The target is a thioredoxin family protein from Gudongella.

Target sequence: MEESRIFWIKDQTELDEFSARGRFILYFSSKGCNVCHSVFPKLIQLLKDHPIDIGRIDVDDSKKLAGQSLIFSIPTIIIFDEGREIHRESRFIDFLGLERLFSIMFQ

Starting nanobody, numbered sequentially along the chain: QVQLQESGGGLVQTGGSLRLSCKASGRTSSILKMAWSRQAPGKQREFVASIAWISGSTYYSGSVKGRFTVSRDNAKETVYLQMNDLKPEDSAVYYCAALAVKSPYRPNLEKVYWGRGTQVTVSS

Computed backbone of the complex, before any changes:
């Protein structure tokens, strides 16, 4: 996935601007999360040829955004379509399930 | 699946107090965290407060910190929002939300459930 499709989101203003896309992914993580570091490259690989942007949020740097998004654990992947949350998955990500979901979303 | 029912809204004068309740039913053992949000006409829904179900850890938005308190009654499966020193800008529909595990067999899949909301109107 090109770097131009990955955005760091630090506050509510940036989240609101990012969310105007209608179809996007939010990825919640922290710097000290080893699982988060291993999961993110796999997510990128799965999406490399798909026209979707990923917003990254550090839960320690952006506690208000994590609270607002009801984040309980990390990593958390939240998928939005038509401005609506359609999928939320945390910790141990089922990449086969995600692959199927994305194939339906992008045909 | 989780159902949420808010109550306790109403009309109150500036400086007054209200306590909102959110009764959870259905698969309430799946709840990880509860939250309150609010939406005034023509505005985006905004976060108010949250409480982690097991630990009891709370978090408040800056606009309500020191005035509002979120709490849980385990026996009643109910979350409360105590709102003190109310201001006209607190007028909104208040929504309860629950983050829950979708299935005991797929505990990493989560969903946010919303109530229908309860109106709070703060007059001068």
């Amino acid at each position: 996935m090109e770097e131009s499709r990955i955005f760091w989101i630090k506050d509510q203003t940036e989240l609101d601007e990012f969310s105007a896309r209608g179809r996007f992914i939010l990825y919640f993580s922290s710097k000290g999360c080893n699982v988060c570091h291993s999961v993110f490259p796999k997510l990128i690989q799965l999406l490399k040829d798909h026209p979707i942007d990923i917003g990254r949020i550090d839960v320690d740097d952006s506690k208000k955004l994590a609270g607002q998004s009801l984040i309980f654990s990390i990593p958390t992947i939240i998928i939005f379509d038509e401005g609506r949350e359609i999928h939320r998955e945390s910790r141990f990500i089922d990449f086969l399930g995600l692959e199927r979901l994305f194939s339906i979303m992008f045909q | 699946q989780v159902q949420l029912q808010e109550s306790g809204g109403g009309l109150v004068q500036t400086g007054g107090s209200l306590r909102l309740s959110c009764k959870a039913s259905g698969r309430t053992s799946s709840i990880l965290k509860m939250a309150w949000s609010r939406q005034a006409p023509g505005k985006q829904r905004e976060f108010v407060a949250s409480i982690a179900w097991i630990s009891g850890s709370t978090y408040y938005s800056g606009s309500v910190k020191g005035r509002f308190t979120v709490s849980r009654d385990n026996a009643k499966e109910t979350v409360y929002l105590q709102m003190n020193d109310l201001k006209p800008e607190d007028s909104a529909v208040y929504y309860c939300a629950a983050l829950a595990v979708k299935s005991p067999y797929r505990p990493n899949l989560e969903k946010v459930y919303w109530g229908r909301g309860t109106q709070v109107t703060v007059s001068s």

All structures here were computed, and every change in binding is a model's prediction rather than a measurement.

## Mutant 1: CDR1 and CDR3 together

The first mutant changed the nanobody's lysine 33 to leucine, arginine 106 to tyrosine, proline 107 to glutamate and glutamate 110 to valine. Predicted affinity was far lower than for the starting design, which remained the template.

Lys33 had rested against the target's Leu70 and hydrogen-bonded to its Ile71 backbone. Arg106 had formed a salt bridge with target Asp94, and Glu110 had hydrogen-bonded to target Arg88 and Ser90. The replacements stripped away much of this polar chemistry, but the model could not place the mutant reliably, and no single mutation could be blamed.

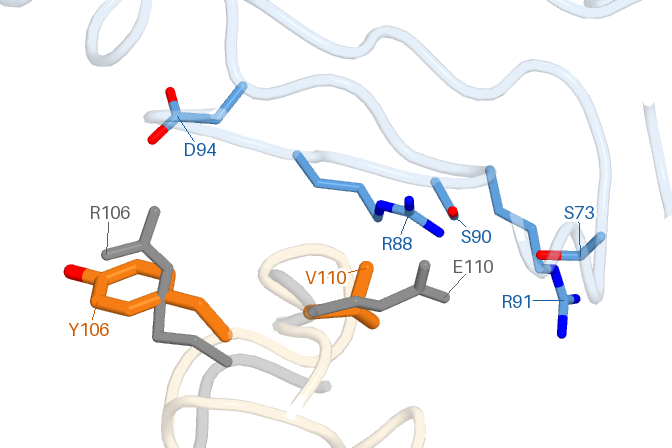
Glutamate 110 to valine and arginine 106 to tyrosine near target Arg88, Ser90 and Asp94, with old side chains gray, new ones orange and target residues blue. Each close-up shows one of several predicted models, with close polar atoms joined by dashes; only those that persist from model to model count as bonds in the text.

## Mutant 2: position 99

Changing leucine 99 to lysine in CDR3 was strongly disfavored by the calculation. Leu99 had nestled against the target's Leu70, Phe72 and Arg88, whereas the lysine mutant had no dependable binding pose. A positive charge was probably a poor match for a greasy patch bordered by an arginine.

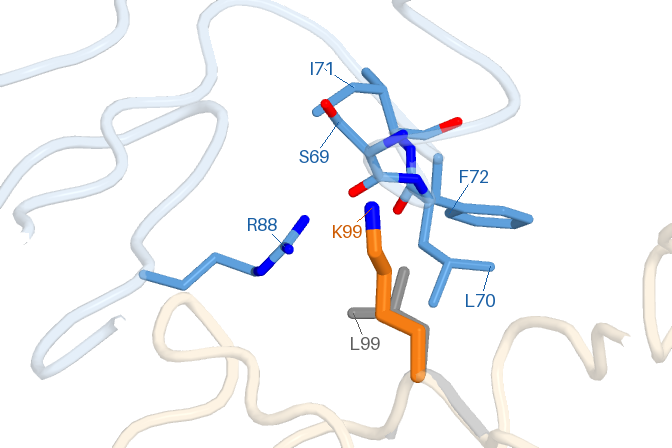
Leucine 99 to lysine, overlaid on the template's pose near target Leu70, Phe72 and Arg88.

## Mutant 3: position 110

With glutamate 110 changed to serine, predicted binding was much weaker. Glu110 had paired backbone to backbone with Arg88 on a target strand, leaned against that residue and hydrogen-bonded to Ser90. Serine has the same backbone groups, yet no convincing complex emerged. This suggested that the longer side chain mattered too.

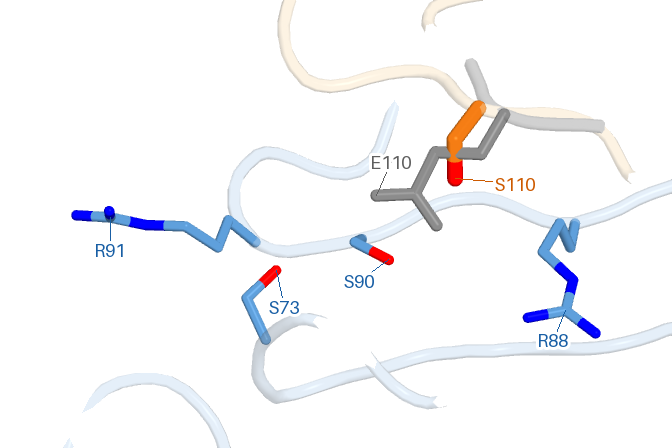
Glutamate 110 to serine beside target Arg88 and Ser90.

## Mutant 4: position 107

The mutation of proline 107 to tyrosine came out far behind in the prediction. Neither residue touched the target consistently, but elsewhere the nanobody's Lys33 lost its packing on target Leu70, and its Asn108 stopped packing on target Ser90. Proline restricts the backbone, so it may have helped hold CDR3 in shape.

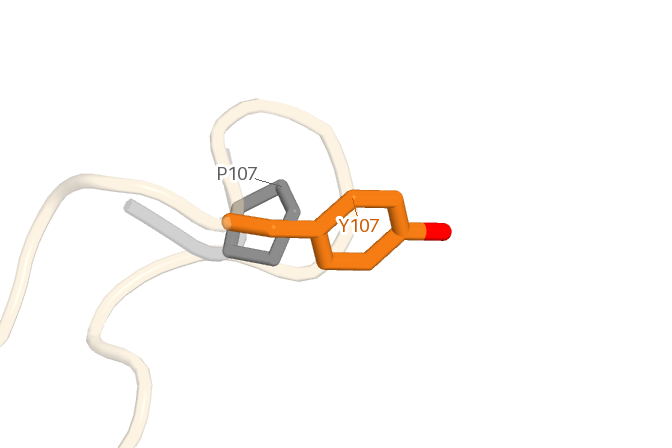
Proline 107 to tyrosine, with no target residue close enough to draw.

## Mutant 5: positions 35, 99, 106 and 109

This mutant combined alanine 35 to arginine, leucine 99 to arginine, arginine 106 to isoleucine and leucine 109 to arginine. The calculation disfavored it heavily and left its position on the target uncertain.

Ala35 and Leu99 had lain against the target's Leu70, and Leu109 against its Glu89. Bulky, charged arginines around Leu70 were a plausible problem, as was giving up the salt bridge from Arg106 to target Asp94.

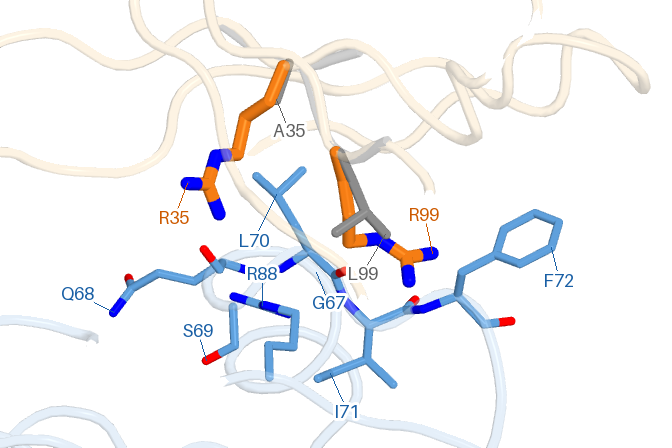
Leucine 99 to arginine and alanine 35 to arginine, overlaid on the template's pose near target Leu70, Phe72 and Arg88.

## Mutant 6: position 59

Changing tyrosine 59 to leucine in CDR2 raised predicted affinity, and this mutant became the template. Tyr59 had lain against Lys63 and Lys64 on a target helix, while leucine only grazed Lys63 and Gly67. The nanobody's Asn108 also stopped packing on target Ser90. The contacts did not explain the gain, though a smaller side chain may have sat more easily beside the helix.

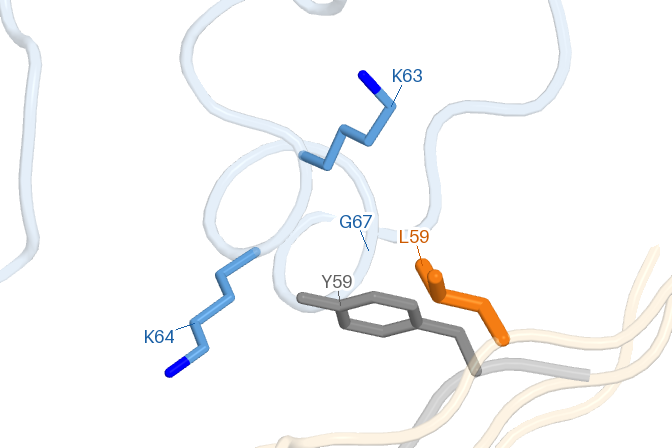
Tyrosine 59 to leucine beside target Lys63, Lys64 and Gly67.

## Mutant 7: positions 35, 99, 108 and 109

Next came alanine 35 to methionine, leucine 99 to valine, asparagine 108 to aspartate and leucine 109 to phenylalanine. Predicted binding was far weaker than the template's, with no trustworthy pose.

Asn108 had hydrogen-bonded to the backbones of target Ser90 and Phe92, and aspartate lacks its side-chain hydrogen-bond donor. Methionine also added bulk where little Ala35 had met target Leu70. Either could have hurt, but their effects could not be separated from those of the other mutations.

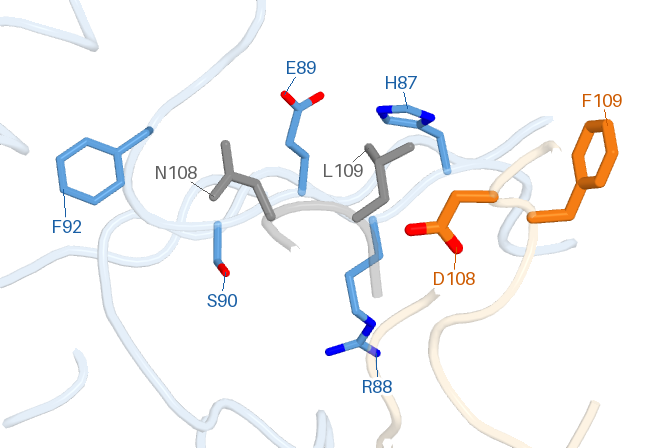
Asparagine 108 to aspartate and leucine 109 to phenylalanine, overlaid on the template's pose near target Glu89, Ser90 and Phe92.

## Mutant 8: positions 33, 99, 110 and 112

Lysine 33 to serine, leucine 99 to phenylalanine, glutamate 110 to methionine and valine 112 to tyrosine together fell far behind in the prediction. Lys33, Leu99 and Val112 had surrounded the target's Leu70. The new aromatic rings may have crowded it, while methionine lacked the carboxylate that Glu110 had offered target Ser90. The modelled complex was too uncertain to check either idea.

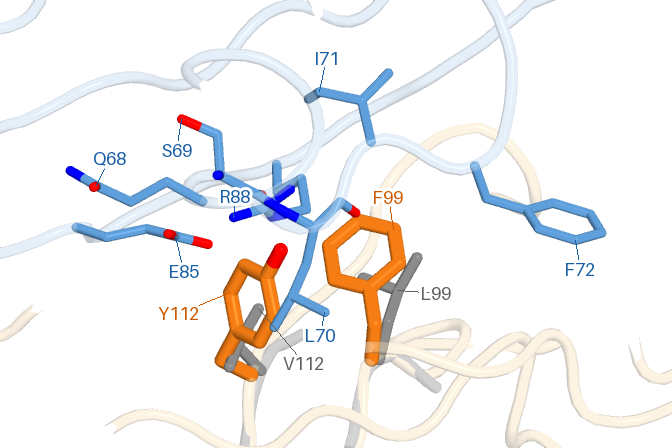
Valine 112 to tyrosine and leucine 99 to phenylalanine, overlaid on the template's pose near target Leu70, Phe72 and Arg88.

## Mutant 9: positions 32, 108, 109 and 112

Here the mutations were leucine 32 to alanine, asparagine 108 to glycine, leucine 109 to glutamate and valine 112 to tyrosine. Predicted affinity dropped sharply, and the model settled on no clear arrangement.

Alanine shortened a side chain that had covered the target's Phe72, and glycine may have loosened the stretch paired with its Ser90. The new glutamate also risked repulsion from target Glu89, where Leu109 had rested.

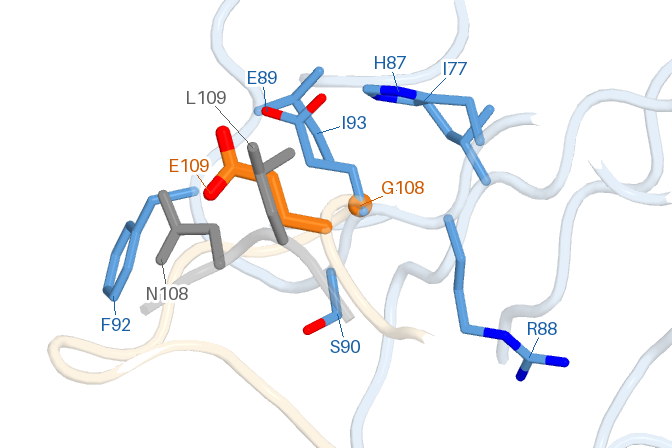
Asparagine 108 to glycine and leucine 109 to glutamate, overlaid on the template's pose near target Glu89, Ser90 and Phe92.

## Mutant 10: along CDR3

A mutant carrying alanine 97 to leucine, asparagine 108 to serine, leucine 109 to arginine and glutamate 110 to tryptophan was strongly disfavored by the calculation. Ala97 had only brushed the target's Leu70, but residues 108 to 110 had run along its strand from Arg88 to Ser90. Rewriting that whole stretch may have upset the pairing, although no reliable pose was available to show it.

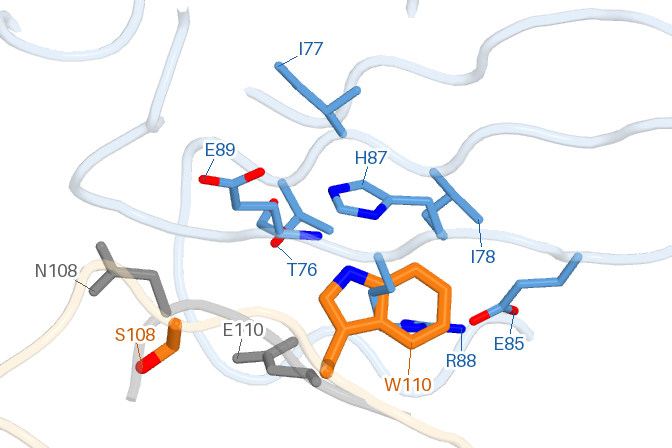
Glutamate 110 to tryptophan and asparagine 108 to serine, overlaid on the template's pose near target His87, Arg88 and Glu89.

## Mutant 11: across the CDRs

This mutant brought together lysine 33 to leucine, alanine 52 to isoleucine, isoleucine 54 to glutamate and leucine 109 to glutamine. It came out ahead in the prediction and became the template, with Leu59 retained.

Leu33 gave up lysine's hydrogen bond to the target's Ile71 backbone but packed against its Leu70 and Phe72. Ile52 reached firmly onto Phe72, which alanine had hardly met. Gln109 added target His87 to the existing Glu89 contact, and framework Trp114 now touched Leu70. Position 54 had no lasting contact before or after.

Better hydrophobic cover of Phe72 was a reasonable explanation, but the credit belonged to the set. Leu33 had also appeared in mutant 1, so it was evidently tolerated in different company.

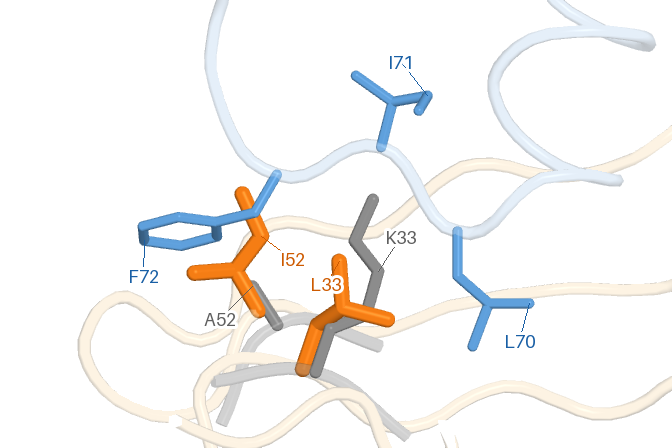
Lysine 33 to leucine and alanine 52 to isoleucine around target Leu70, Ile71 and Phe72.

## Mutant 12: position 59 again

Predicted binding became much weaker when leucine 59 was changed to phenylalanine. The ring packed on target Lys63, which leucine had only skimmed, but the nanobody's Ala35 and Trp114 lost contact with target Leu70. Leucine had now outperformed tyrosine and phenylalanine, suggesting that a ring here compromised the fit elsewhere.

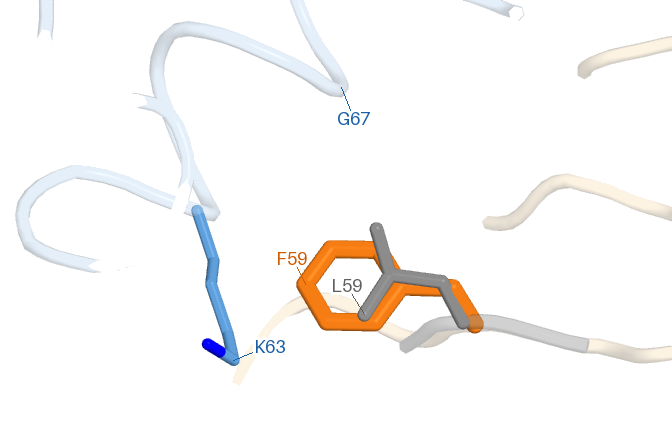
Leucine 59 to phenylalanine beside target Lys63 and Gly67.

## Mutant 13: positions 33, 99, 108 and 109

The combination of leucine 33 to aspartate, leucine 99 to alanine, asparagine 108 to methionine and glutamine 109 to serine had far lower predicted affinity and could not be placed with confidence.

Aspartate put a charge where Leu33 had covered the target's Leu70 and Phe72, and alanine removed most of a side chain touching its Phe72 and Arg88. Methionine lacked the amide of Asn108, which in this template hydrogen-bonded to target Arg91 as well. The damage may have come from several places.

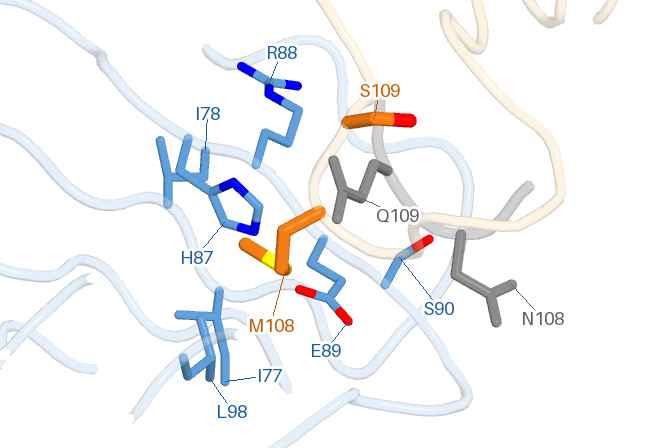
Asparagine 108 to methionine and glutamine 109 to serine, overlaid on the template's pose near target His87, Glu89 and Ser90.

## Mutant 14: position 99 again

On its own, leucine 99 to valine was favored by the calculation, and it was carried forward into the template. Leu99 had been touching the target's Phe72 and Arg88, whereas valine settled against its Leu70. The nanobody's Val112 gained contact with Arg88, while its Leu33 and Ala35 let go of Leu70.

A compact hydrophobic residue seemed to let the neighbors repack. The same mutation had been part of mutant 7, where its companions or the older template presumably accounted for the difference.

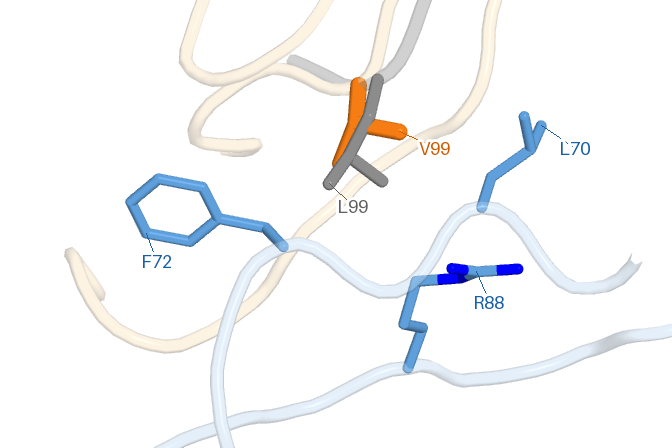
Leucine 99 to valine among target Leu70, Phe72 and Arg88.

## Mutant 15: positions 104, 106, 107 and 110

Changing proline 104 to glutamate, arginine 106 to tyrosine, proline 107 to glutamate and glutamate 110 to glutamine weakened predicted binding. Gln110 kept glutamate's contacts with target Arg88 and Ser90, and neither new glutamate engaged the target steadily. Tyr106 lost the salt bridge to target Asp94, and Asn108 lost its hydrogen bond to target Arg91. Those losses, or a looser loop without its prolines, could have explained the decline.

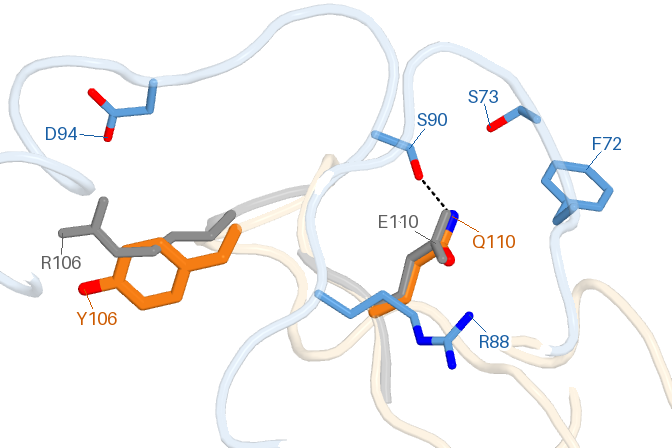
Glutamate 110 to glutamine and arginine 106 to tyrosine near target Arg88, Ser90 and Asp94.

## Mutant 16: position 110 again

The mutation of glutamate 110 to leucine came out behind in the prediction. Leucine preserved the backbone pairing and packing with target Arg88, but it lay against target Ser90 without hydrogen-bonding to it. Contacts from Asn108 to target Arg91 and from Val112 to target Arg88 also disappeared. Together with the serine result, this suggested that the position benefited from both reach and a polar tip.

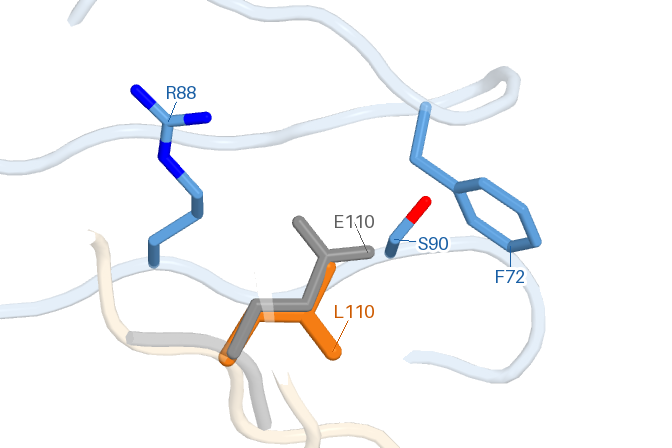
Glutamate 110 to leucine near target Phe72, Arg88 and Ser90.

## Mutant 17: position 52

Changing isoleucine 52 to leucine left predicted affinity essentially unchanged, and the template kept isoleucine. Either side chain packed on the target's Phe72, although with leucine the nanobody's Leu33 slipped off that ring. The site appeared to accept either hydrophobic shape.

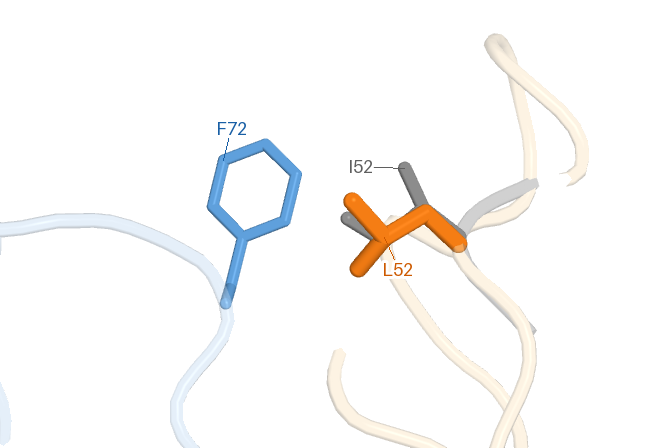
Isoleucine 52 to leucine against target Phe72.

## What this target wants

The best design was mutant 14, which came out far ahead of the start in the prediction and had a confidently modelled interface. It carried Leu33, Ile52, Glu54, Leu59, Val99 and Gln109.

Final sequence: QVQLQESGGGLVQTGGSLRLSCKASGRTSSILLMAWSRQAPGKQREFVASIIWESGSTLYSGSVKGRFTVSRDNAKETVYLQMNDLKPEDSAVYYCAAVAVKSPYRPNQEKVYWGRGTQVTVSS

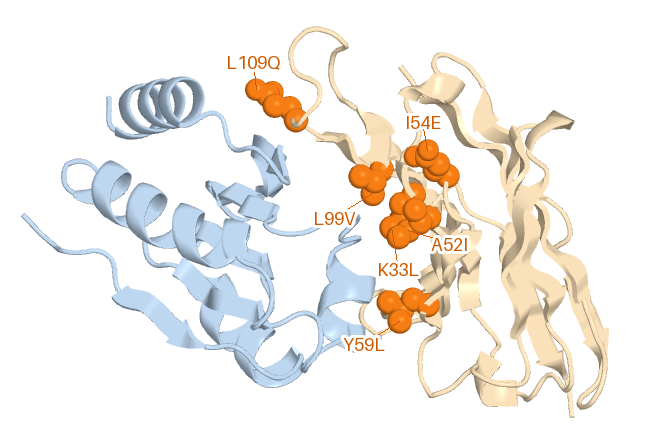
The final complex, with the target pale blue, the nanobody pale orange and side chains that differ from the start shown as orange spheres.

The predictions favored hydrophobic cover for the target's Leu70 and Phe72. The nanobody's Leu32, Leu33 and Ile52 met Phe72, while its Ala97, Val99, Val112 and Trp114 gathered around Leu70. Valine was preferred at 99, and leucine served about as well as isoleucine at 52.

Along the target's His87 to Asp94, the predictions favored backbone pairing supported by polar side chains. Glu110 paired with target Arg88 and hydrogen-bonded to Ser90, Asn108 engaged target Ser90 to Phe92, Gln109 lay against target His87 and Glu89, and Arg106 bridged to target Asp94. Of these, only Glu110 was tested alone. Framework Gln44, Arg45 and Phe47, never varied, added contacts with the target's Asp16, Gly67 and Gln68.

The calculation disfavored a positive charge at nanobody position 99, an aromatic ring at 59, serine or leucine at 110, and tyrosine in place of Pro107, even though that proline made little contact with the target.